Mutating an antibody Fv against a Caulobacteraceae carrier domain

The target was a carrier domain-containing protein from a Caulobacteraceae bacterium, possibly just one domain of the full protein. The site was a largely helical surface with adjoining loops, mixing hydrophobic and charged side chains.

Target sequence: MDGACPQRAPGERIGGMVAELLAKKGLPPVERDQNLRDAGLASLDIVHLMLAVEDDFGLVVPQDRMTPEAFRSIAAIEALVASLA

Starting Fv: VH: EVQLVQSGPEVKKPGASIKVSCRASGYNFATKPMTWVRQAPGQGLEWMGWIEPARGRTNSAQKFQGRVTMTTDTSTSTAYMEVRSLRSDDTAVYYCARPSFSLSTLILRYYWGQGTLVTVSS VL: DIVMTQSPLSLPVTLGQPASISCRSSRGLSEDEAGAFFNWFQQRPGQSPRRLIHNVSNRDSGVPDRFSGSGSRTDFTLKISRVEAEDVGVYYCMQLRFGIWTFGQGTKVEIK

Co-folded model of the target and the binder:
């Protein structure tokens, strides 16, 4: 960290993205381990979430890591981001 | 507003190298990948590769394997792209560019630098 | 590797007439993936590329409604319903996939 402006924890940032997307669809909030597809997010929503994660964390998600398992929950996405660090 | 300002035009001889700079403003440079694209005179656009500024990870098109190095300096918000062992067919306008995605709009935007003409002639 | 193939590569048109540009992707795209990553760009002489259409068929802000995009899986089309003088330039289809930008060869539109 550069010490000027501490960043939120990765899980909080991912949770915020998920919450924003759910709110746009009029869906209730989710728990950290809750399955996002079961919560009502369609395939296109998951693609939008991937783009948001790439944009926020400044990373490129490799094709072989863009899987239903990797994006199944906030916790899973946090693990993905950590593994790409 | 997002701006990408590139270094000025250059003339190089075959076998030399060129390092094009791209200074970014209006966003958090460290959190956004930077893409490099070129366009030879009268030709189409050609993707060269990308760099993640925070981690320094890169990916380059196979055509440029071994000749292209992309780096960043986060303290100056500047990305660099170097082509070594220049050939006359490396004459092109080189662009830095980045996609940007917003959950609020669900729109993927593209920001481009103004381009840098590199001429390789003997 | 994905190859994007445009047709035609040169398109002389008469002002006020329609124009149609095809793009074929060597790897099929799902509708959701195509909508998220498939774009059409315009490059006017001496300018940087400008996106016209995002997500296959959605016009960017400020793009006239005479431009439309359509397609799915491997085949995509950009149409200009009535060509105007300002439409001169080169048009590229483009796919963003896993950080890799793949452009078609470009279609040069000019007034005959």
């Amino acid at each position: 960290m550069d010490g000027a402006c501490p960043q939120r924890a990765p899980g909080e940032r991912i949770g915020g993205m998920v919450a924003e997307l759910l709110a746009k669809k009029g869906l209730p909030p989710v728990e950290r381990d809750q399955n996002l597809r079961d919560a009502g997010l369609a395939s296109l929503d998951i693609v939008h979430l991937m783009l948001a994660v790439e944009d926020d964390f400044g990373l490129v998600v490799p094709q072989d890591r863009m899987t239903p398992e990797a994006f199944r929950s906030i916790a899973a996405i946090e693990a993905l981001v950590a593994s790409l660090a | 507003e997002v701006q990408l300002v590139q270094s000025g035009p250059e003339v190089k001889k075959p076998g030399a190298s060129i390092k094009v700079s791209c200074r970014a403003s209006g966003y958090n440079f460290a959190t956004k990948p930077m893409t490099w694209v070129r366009q030879a005179p009268g030709q189409g656009l050609e993707w060269m590769g990308w760099i993640e500024p925070a981690r320094g990870r890169t990916n380059s098109a196979q055509k440029f394997q071994g000749r292209v190095t992309m780096t960043t300096d986060t303290s100056t918000s500047t990305a660099y792209m170097e082509v070594r062992s220049l050939r006359s067919d490396d004459t092109a306008v080189y662009y830095c560019a980045r996609p940007s995605f917003s959950l609020s709009t669900l729109i993927l935007r593209y920001y481009w630098g103004q381009g840098t003409l590199v001429t390789v002639s003997s | 590797d994905i190859v994007m193939t445009q047709s035609p590569l040169s398109l002389p048109v008469t002002l006020g007439q329609p124009a149609s540009i095809s793009c074929r992707s060597s790897r099929g795209l799902s509708e959701d993936e195509a909508g998220a990553f498939f774009n059409w760009f315009q490059q006017r002489p001496g300018q940087s590329p400008r996106r016209l259409i995002h997500n296959v068929s959605n016009r960017d802000s400020g793009v006239p409604d005479r431009f439309s995009g359509s397609g799915s899986r491997t085949d995509f089309t950009l149409k200009i319903s009535r060509v105007e003088a300002e439409d001169v330039g080169v048009y590229y289809c483009m796919q963003l996939r896993f950080g890799i930008w793949t452009f078609g060869q470009g279609t040069k539109v000019e007034i005959k």

All structures and binding changes here came from computational assessment of predicted interfaces, and none was measured. H: and L: mark the antibody's heavy and light chains, each numbered sequentially, and residues without a prefix belong to the target. Each step was made on, and compared with, the best design so far, called the template.

Step 1. H:Pro33Val changed a CDR-H1 proline that rested against Gly58 and Val60 in a target loop. The mutant was a better predicted binder and became the template. Valine kept those contacts and added Leu59, while H:Leu103 picked up His48. A small branched side chain probably fitted this hydrophobic stretch more fully than the proline ring.

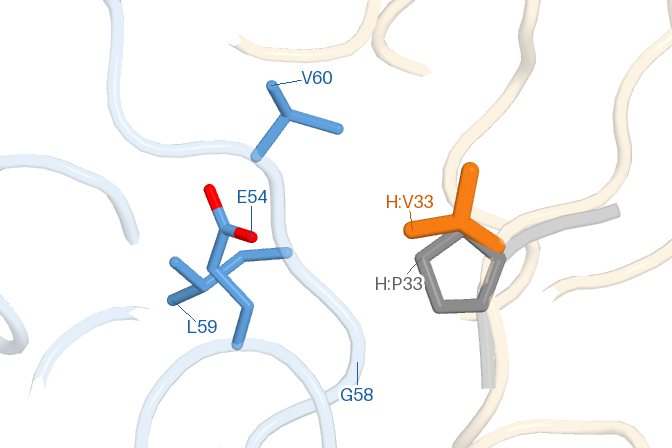
H:Pro33Val beside Gly58, Leu59 and Val60, with the old side chain gray, the new one orange and target residues blue. Dashes in these pictures mark polar contacts in a single prediction; only those that persist from model to model count as bonds in the text.

Step 2. H:Leu103Pro/L:Phe98Tyr altered both CDR3 loops. The leucine had packed against Met17, Glu20, Leu21, His48 and Ala52, and the phenylalanine against Pro62, Gln63 and Met66. The pair was predicted to be severely damaging and was discarded. Proline only grazed the target, tyrosine lost Pro62, and the H:Ser104 backbone lost its hydrogen bond to Glu20. Stripping leucine from its helical patch seemed the likelier cause, although neither mutation was tested alone.

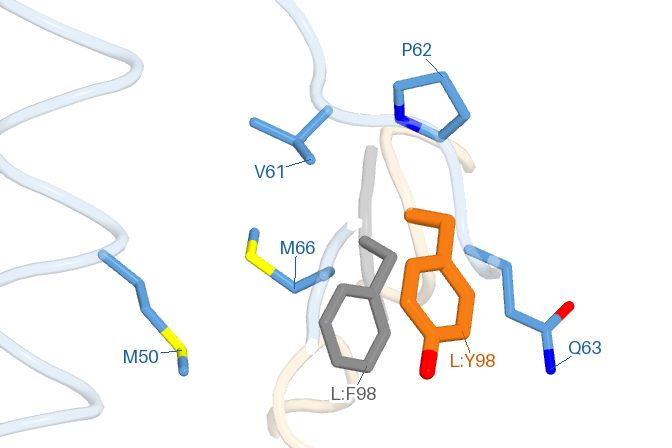
L:Phe98Tyr near Pro62, Gln63 and Met66.

Step 3. H:Phe101Tyr added a hydroxyl to a CDR-H3 ring that lay on His48, Leu51 and Ala52, with its backbone hydrogen-bonded to Asp55. It was predicted to be tolerated, without a clear gain, so the template stayed. Tyrosine preserved these contacts, hydrogen-bonded to His48 and also packed against Asp55. The new bond may merely have repaid the cost of taking the hydroxyl out of water.

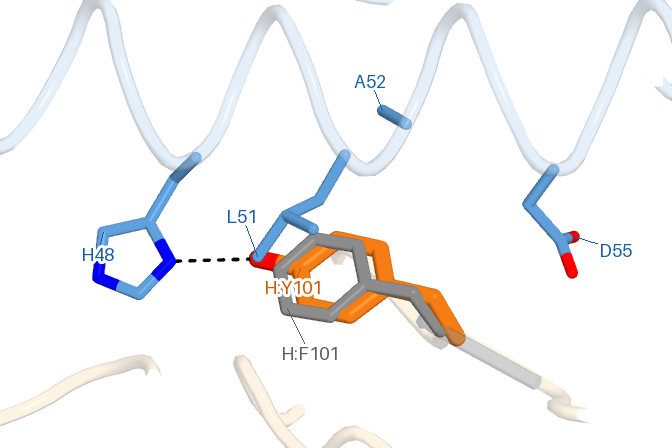
H:Phe101Tyr with His48, Leu51, Ala52 and Asp55.

Step 4. H:Leu106Gly removed a CDR-H3 side chain that leaned on His48. This design outperformed the template in silico and replaced it. Glycine hardly reached His48, but the H:Leu103 backbone gained a hydrogen bond to Lys24, and L:Asp32 now packed against Leu44. Less bulk or a more flexible backbone may have let the surrounding residues settle closer.

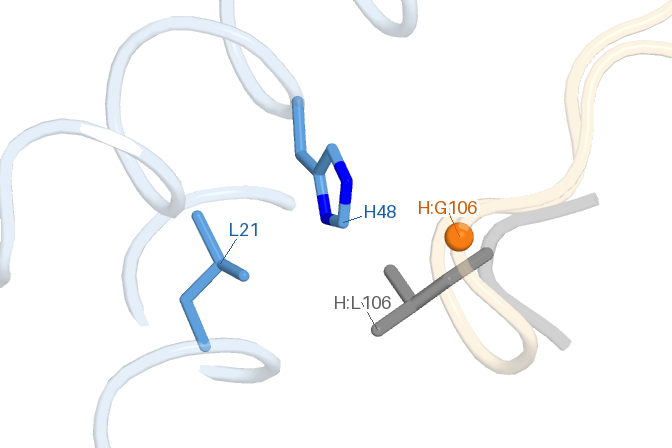
H:Leu106Gly near Leu21 and His48.

Step 5. H:Ser104Tyr/L:Phe37Leu replaced a CDR-H3 serine whose backbone bonded to Lys24 and a CDR-L1 ring touching Val47 and Leu51. Predicted binding was essentially unchanged, and the pair was not kept. Tyrosine retained the bond, which needed no particular side chain. Leucine held Leu51 but lost Val47, and L:Arg97 gained a hydrogen bond to Gln63, so small effects may have cancelled.

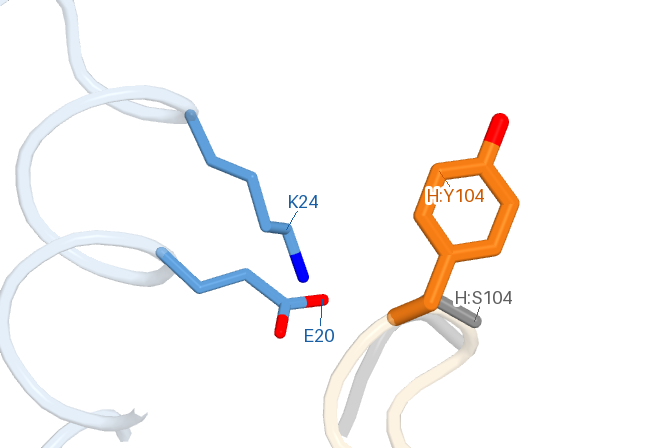
H:Ser104Tyr beside Glu20 and Lys24.

Step 6. H:Phe101Trp enlarged the ring sitting on His48, Leu51, Ala52 and Asp55. The result was a much poorer predicted binder and was dropped. Tryptophan kept those contacts and even hydrogen-bonded to the His48 backbone, while L:Asp32 lost its packing on Ser43. That hardly explained so large a fall, but the double ring may have been too wide for a spot that accepted phenylalanine and tyrosine.

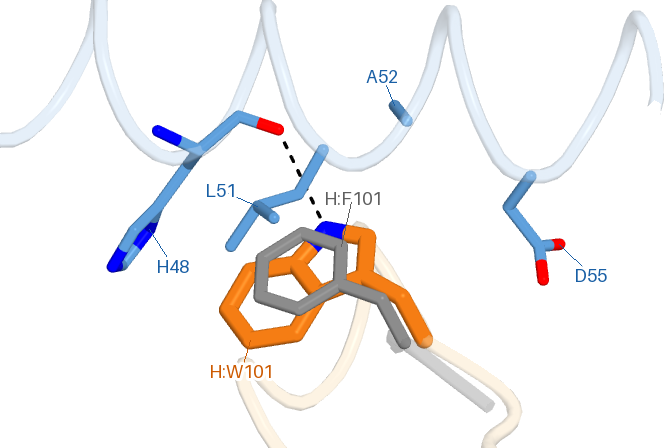
H:Phe101Trp with His48, Leu51, Ala52 and Asp55.

Step 7. H:Arg57His/L:Gly99Leu changed a CDR-H2 arginine that hydrogen-bonded to the backbones of Val60 and Leu84, and a CDR-L3 glycine that just brushed Val60. The design badly underperformed in silico and was set aside. Histidine made neither bond, and leucine pressed against Val60. H:Val33 lost Val60, and H:Arg55 traded its bonds to the Phe57 and Gly58 backbones for one to Leu84. Either shortening the arginine or crowding Val60 could have disturbed the grip on this loop.

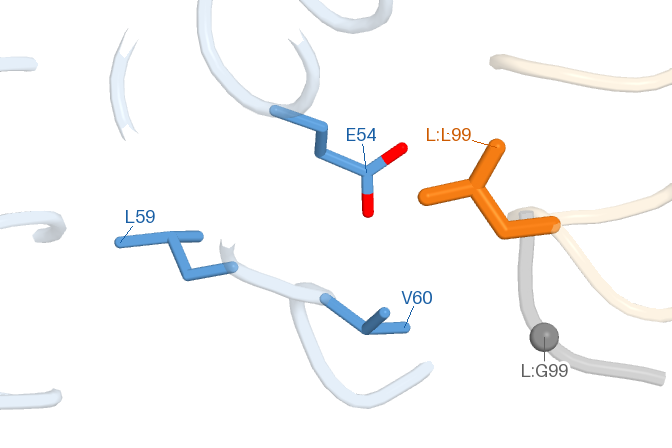
L:Gly99Leu near Glu54, Leu59 and Val60.

Step 8. H:Phe101Leu/H:Leu103Met swapped the two CDR-H3 side chains that together covered Met17, Glu20, Leu21, His48, Leu51, Ala52 and Asp55. This was predicted to be highly damaging, and the template stood. The binding arrangement could not be modelled reliably, so no new contacts could be assigned. Both replacements were hydrophobic, which tentatively suggested that shape mattered as well.

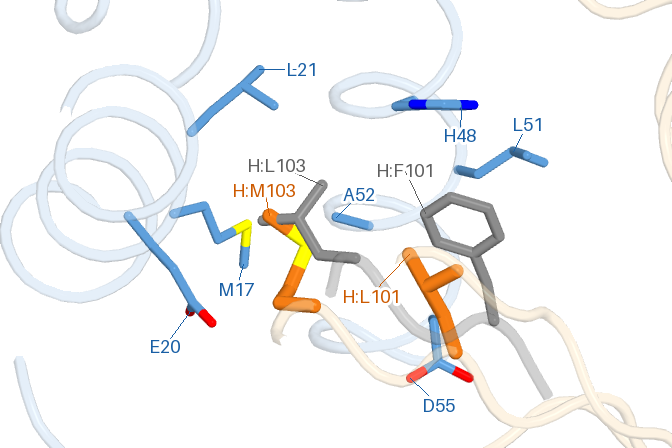
H:Phe101Leu/H:Leu103Met with Met17, Glu20, Leu21, His48, Leu51, Ala52 and Asp55.

Step 9. H:Glu52Pro/H:Arg57Leu both lay in CDR-H2. The glutamate had packed on Leu59 and bonded to the Val60 backbone, and the arginine to the Val60 and Leu84 backbones. The mutant was a far poorer predicted binder and was rejected. Proline only skimmed Gly58, and leucine found no lasting contact. H:Arg55 lost its Gly58 bond, and L:Asp32 its packing on Ser43 and Leu44. Nonpolar side chains could not replace the hydrogen bonds, a plausible reason for the loss.

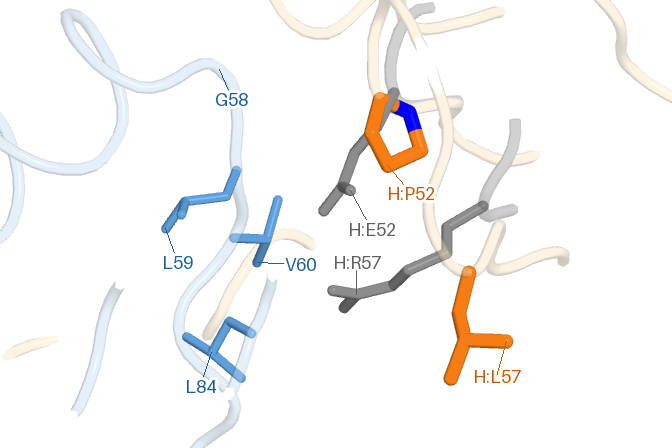
H:Glu52Pro/H:Arg57Leu near Gly58, Leu59, Val60 and Leu84.

Step 10. H:Arg57His/H:Phe101Leu combined changes to the arginine bonded to Val60 and Leu84 and the ring spanning His48, Leu51, Ala52 and Asp55. It underperformed heavily in silico and was not adopted. Histidine had no stable contact, and leucine reached only Leu51 and Ala52. H:Arg55 again shifted from Phe57 and Gly58 to Leu84, and H:Leu103 lost its Lys24 bond, though H:Lys32 gained packing on Asp55. Both the loop and the helical patch appeared to be held less well.

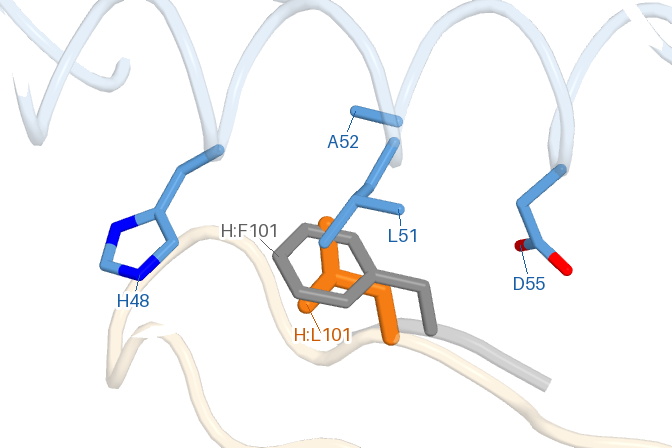
H:Phe101Leu with His48, Leu51, Ala52 and Asp55.

Step 11. H:Pro99Arg/L:Ala36Ser replaced a CDR-H3 proline in faint contact with Asp55 and a CDR-L1 alanine at the fringe of Val47 and Leu51. The pair was predicted to be advantageous and became the template. Arginine formed a salt bridge with Glu54, while serine only lightly touched Leu44, Val47 and His48. Pairing with that acidic side chain was the likeliest source of the gain, though a contribution from serine could not be excluded.

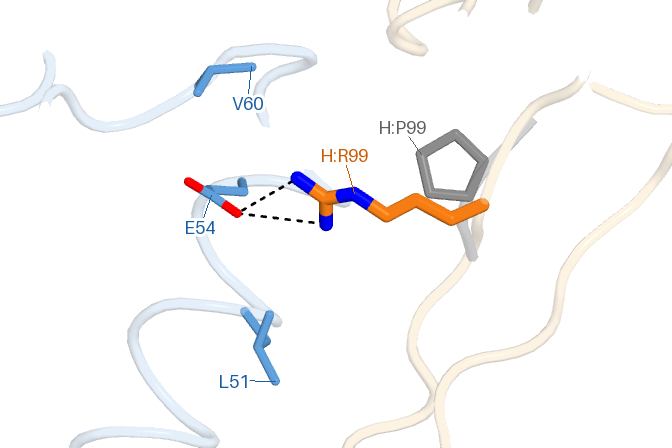
H:Pro99Arg near Leu51, Glu54 and Val60.

Step 12. L:Arg97Lys shortened a CDR-L3 side chain that scarcely met Gln63. It performed on a par with the template in silico and was not carried forward. Lysine made no persistent contact, L:Ser36 gained a hydrogen bond to His48, and H:Ser104 lost one to Glu20. The position was probably too peripheral for this conservative swap to matter.

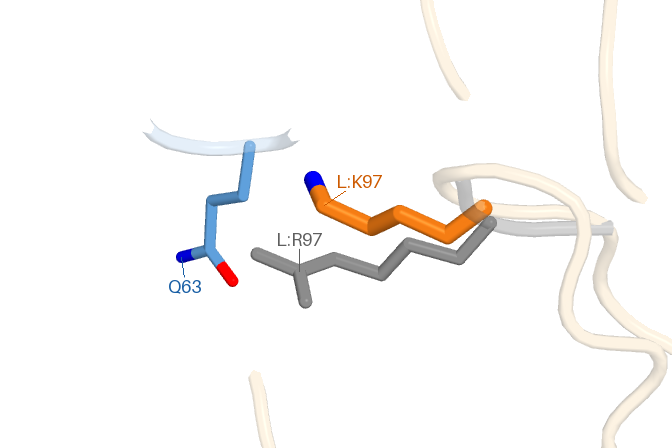
L:Arg97Lys near Gln63.

Step 13. H:Arg99Lys exchanged the arginine paired with Glu54 for another base. The mutation was predicted to be neutral, so arginine stayed. Lysine formed the same salt bridge, suggesting that a positive charge with enough reach mattered more than arginine's particular shape.

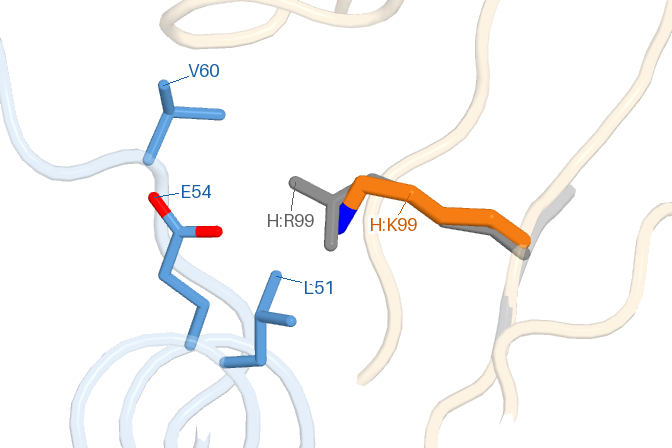
H:Arg99Lys near Leu51, Glu54 and Val60.

Step 14. L:Phe98Gln put a polar side chain in place of the ring on Pro62, Gln63 and Met66. It was predicted to be tolerated but no improvement, leaving the template as it was. Glutamine lost Pro62 and still lay along Gln63 and Met66, so an aromatic ring seemed unnecessary. This also pointed toward H:Leu103Pro as the main problem in step 2.

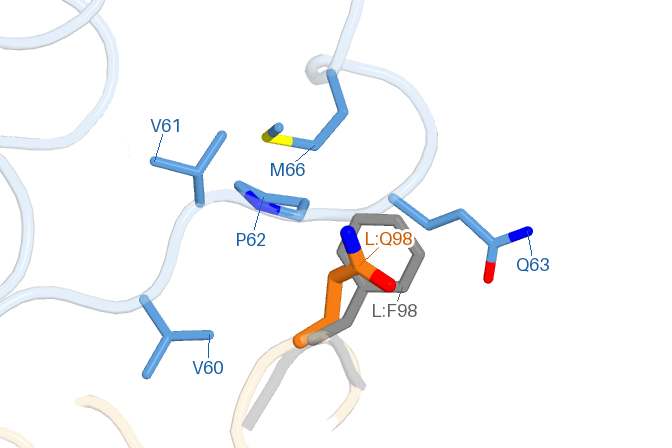
L:Phe98Gln near Pro62, Gln63 and Met66.

Step 15. L:Gly99Leu, this time alone, added a side chain where glycine had lightly touched Val60. It was predicted to be strongly damaging and was discarded. Leucine packed against Glu54 and Val60, and H:Glu52 gained packing on Val60. However, H:Arg55 lost its Phe57 bond, and L:Asp32 lost its Ser43 bond and Leu44 contact. The added bulk probably wedged the partners out of position, and could have done so in step 7 too.

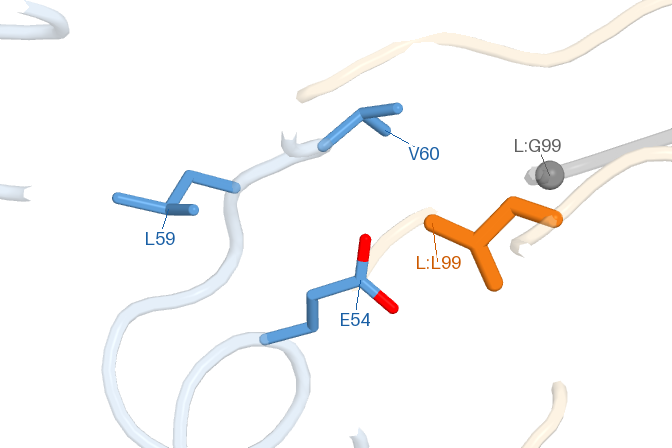
L:Gly99Leu beside Glu54, Leu59 and Val60.

Step 16. H:Val33Tyr placed a ring where valine nestled against Gly58, Leu59 and Val60. The mutant was a poorer predicted binder, so valine stayed. Tyrosine retained only Val60, although H:Arg99 gained a hydrogen bond to the Leu51 backbone. The ring was probably too large to lie along the loop as valine had.

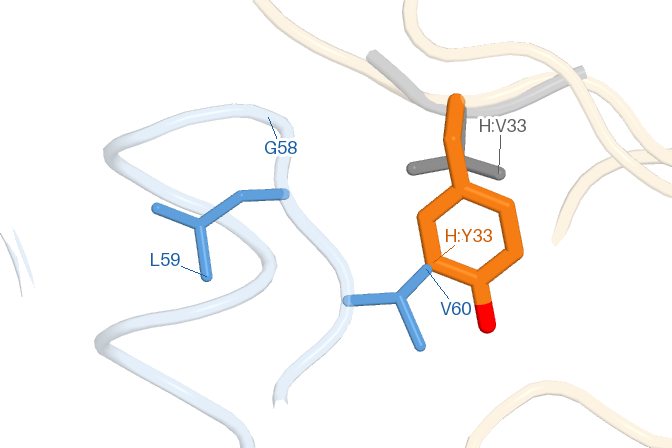
H:Val33Tyr near Gly58, Leu59 and Val60.

The best design came from step 11 and carried H:Pro33Val/H:Pro99Arg/H:Leu106Gly/L:Ala36Ser. It was a far better predicted binder than the starting Fv, with a confidently modelled interface.

Final Fv: VH: EVQLVQSGPEVKKPGASIKVSCRASGYNFATKVMTWVRQAPGQGLEWMGWIEPARGRTNSAQKFQGRVTMTTDTSTSTAYMEVRSLRSDDTAVYYCARRSFSLSTGILRYYWGQGTLVTVSS VL: DIVMTQSPLSLPVTLGQPASISCRSSRGLSEDEAGSFFNWFQQRPGQSPRRLIHNVSNRDSGVPDRFSGSGSRTDFTLKISRVEAEDVGVYYCMQLRFGIWTFGQGTKVEIK

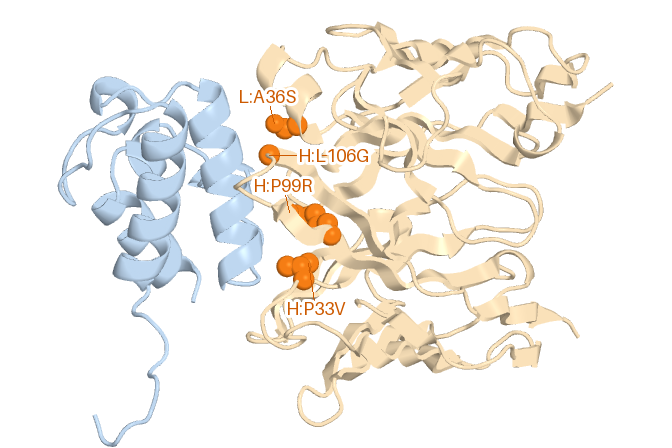
The final complex, with the target pale blue, the binder pale orange and side chains that differ from the start as orange spheres.

On the target's helices, the predictions favored phenylalanine or tyrosine at H:101 over His48, Leu51 and Ala52, and glycine over leucine at H:106. They also supported keeping H:Leu103 against Met17 and Leu21, though it was only changed in pairs. The acidic residues suited positive partners: arginine or lysine at H:99 for Glu54, and the untested H:Lys32 for Asp55.

Along the Gly58 to Val60 loop, they favored compact valine at H:33, with H:Glu52, H:Arg55 and H:Arg57 supplying hydrogen bonds to the target backbone, an inference resting on contacts and paired mutations. L:97 and L:98 were more forgiving. The predictions argued against tryptophan at H:101, tyrosine at H:33, leucine in place of L:Gly99, and combinations that removed H:Arg57 or H:Leu103.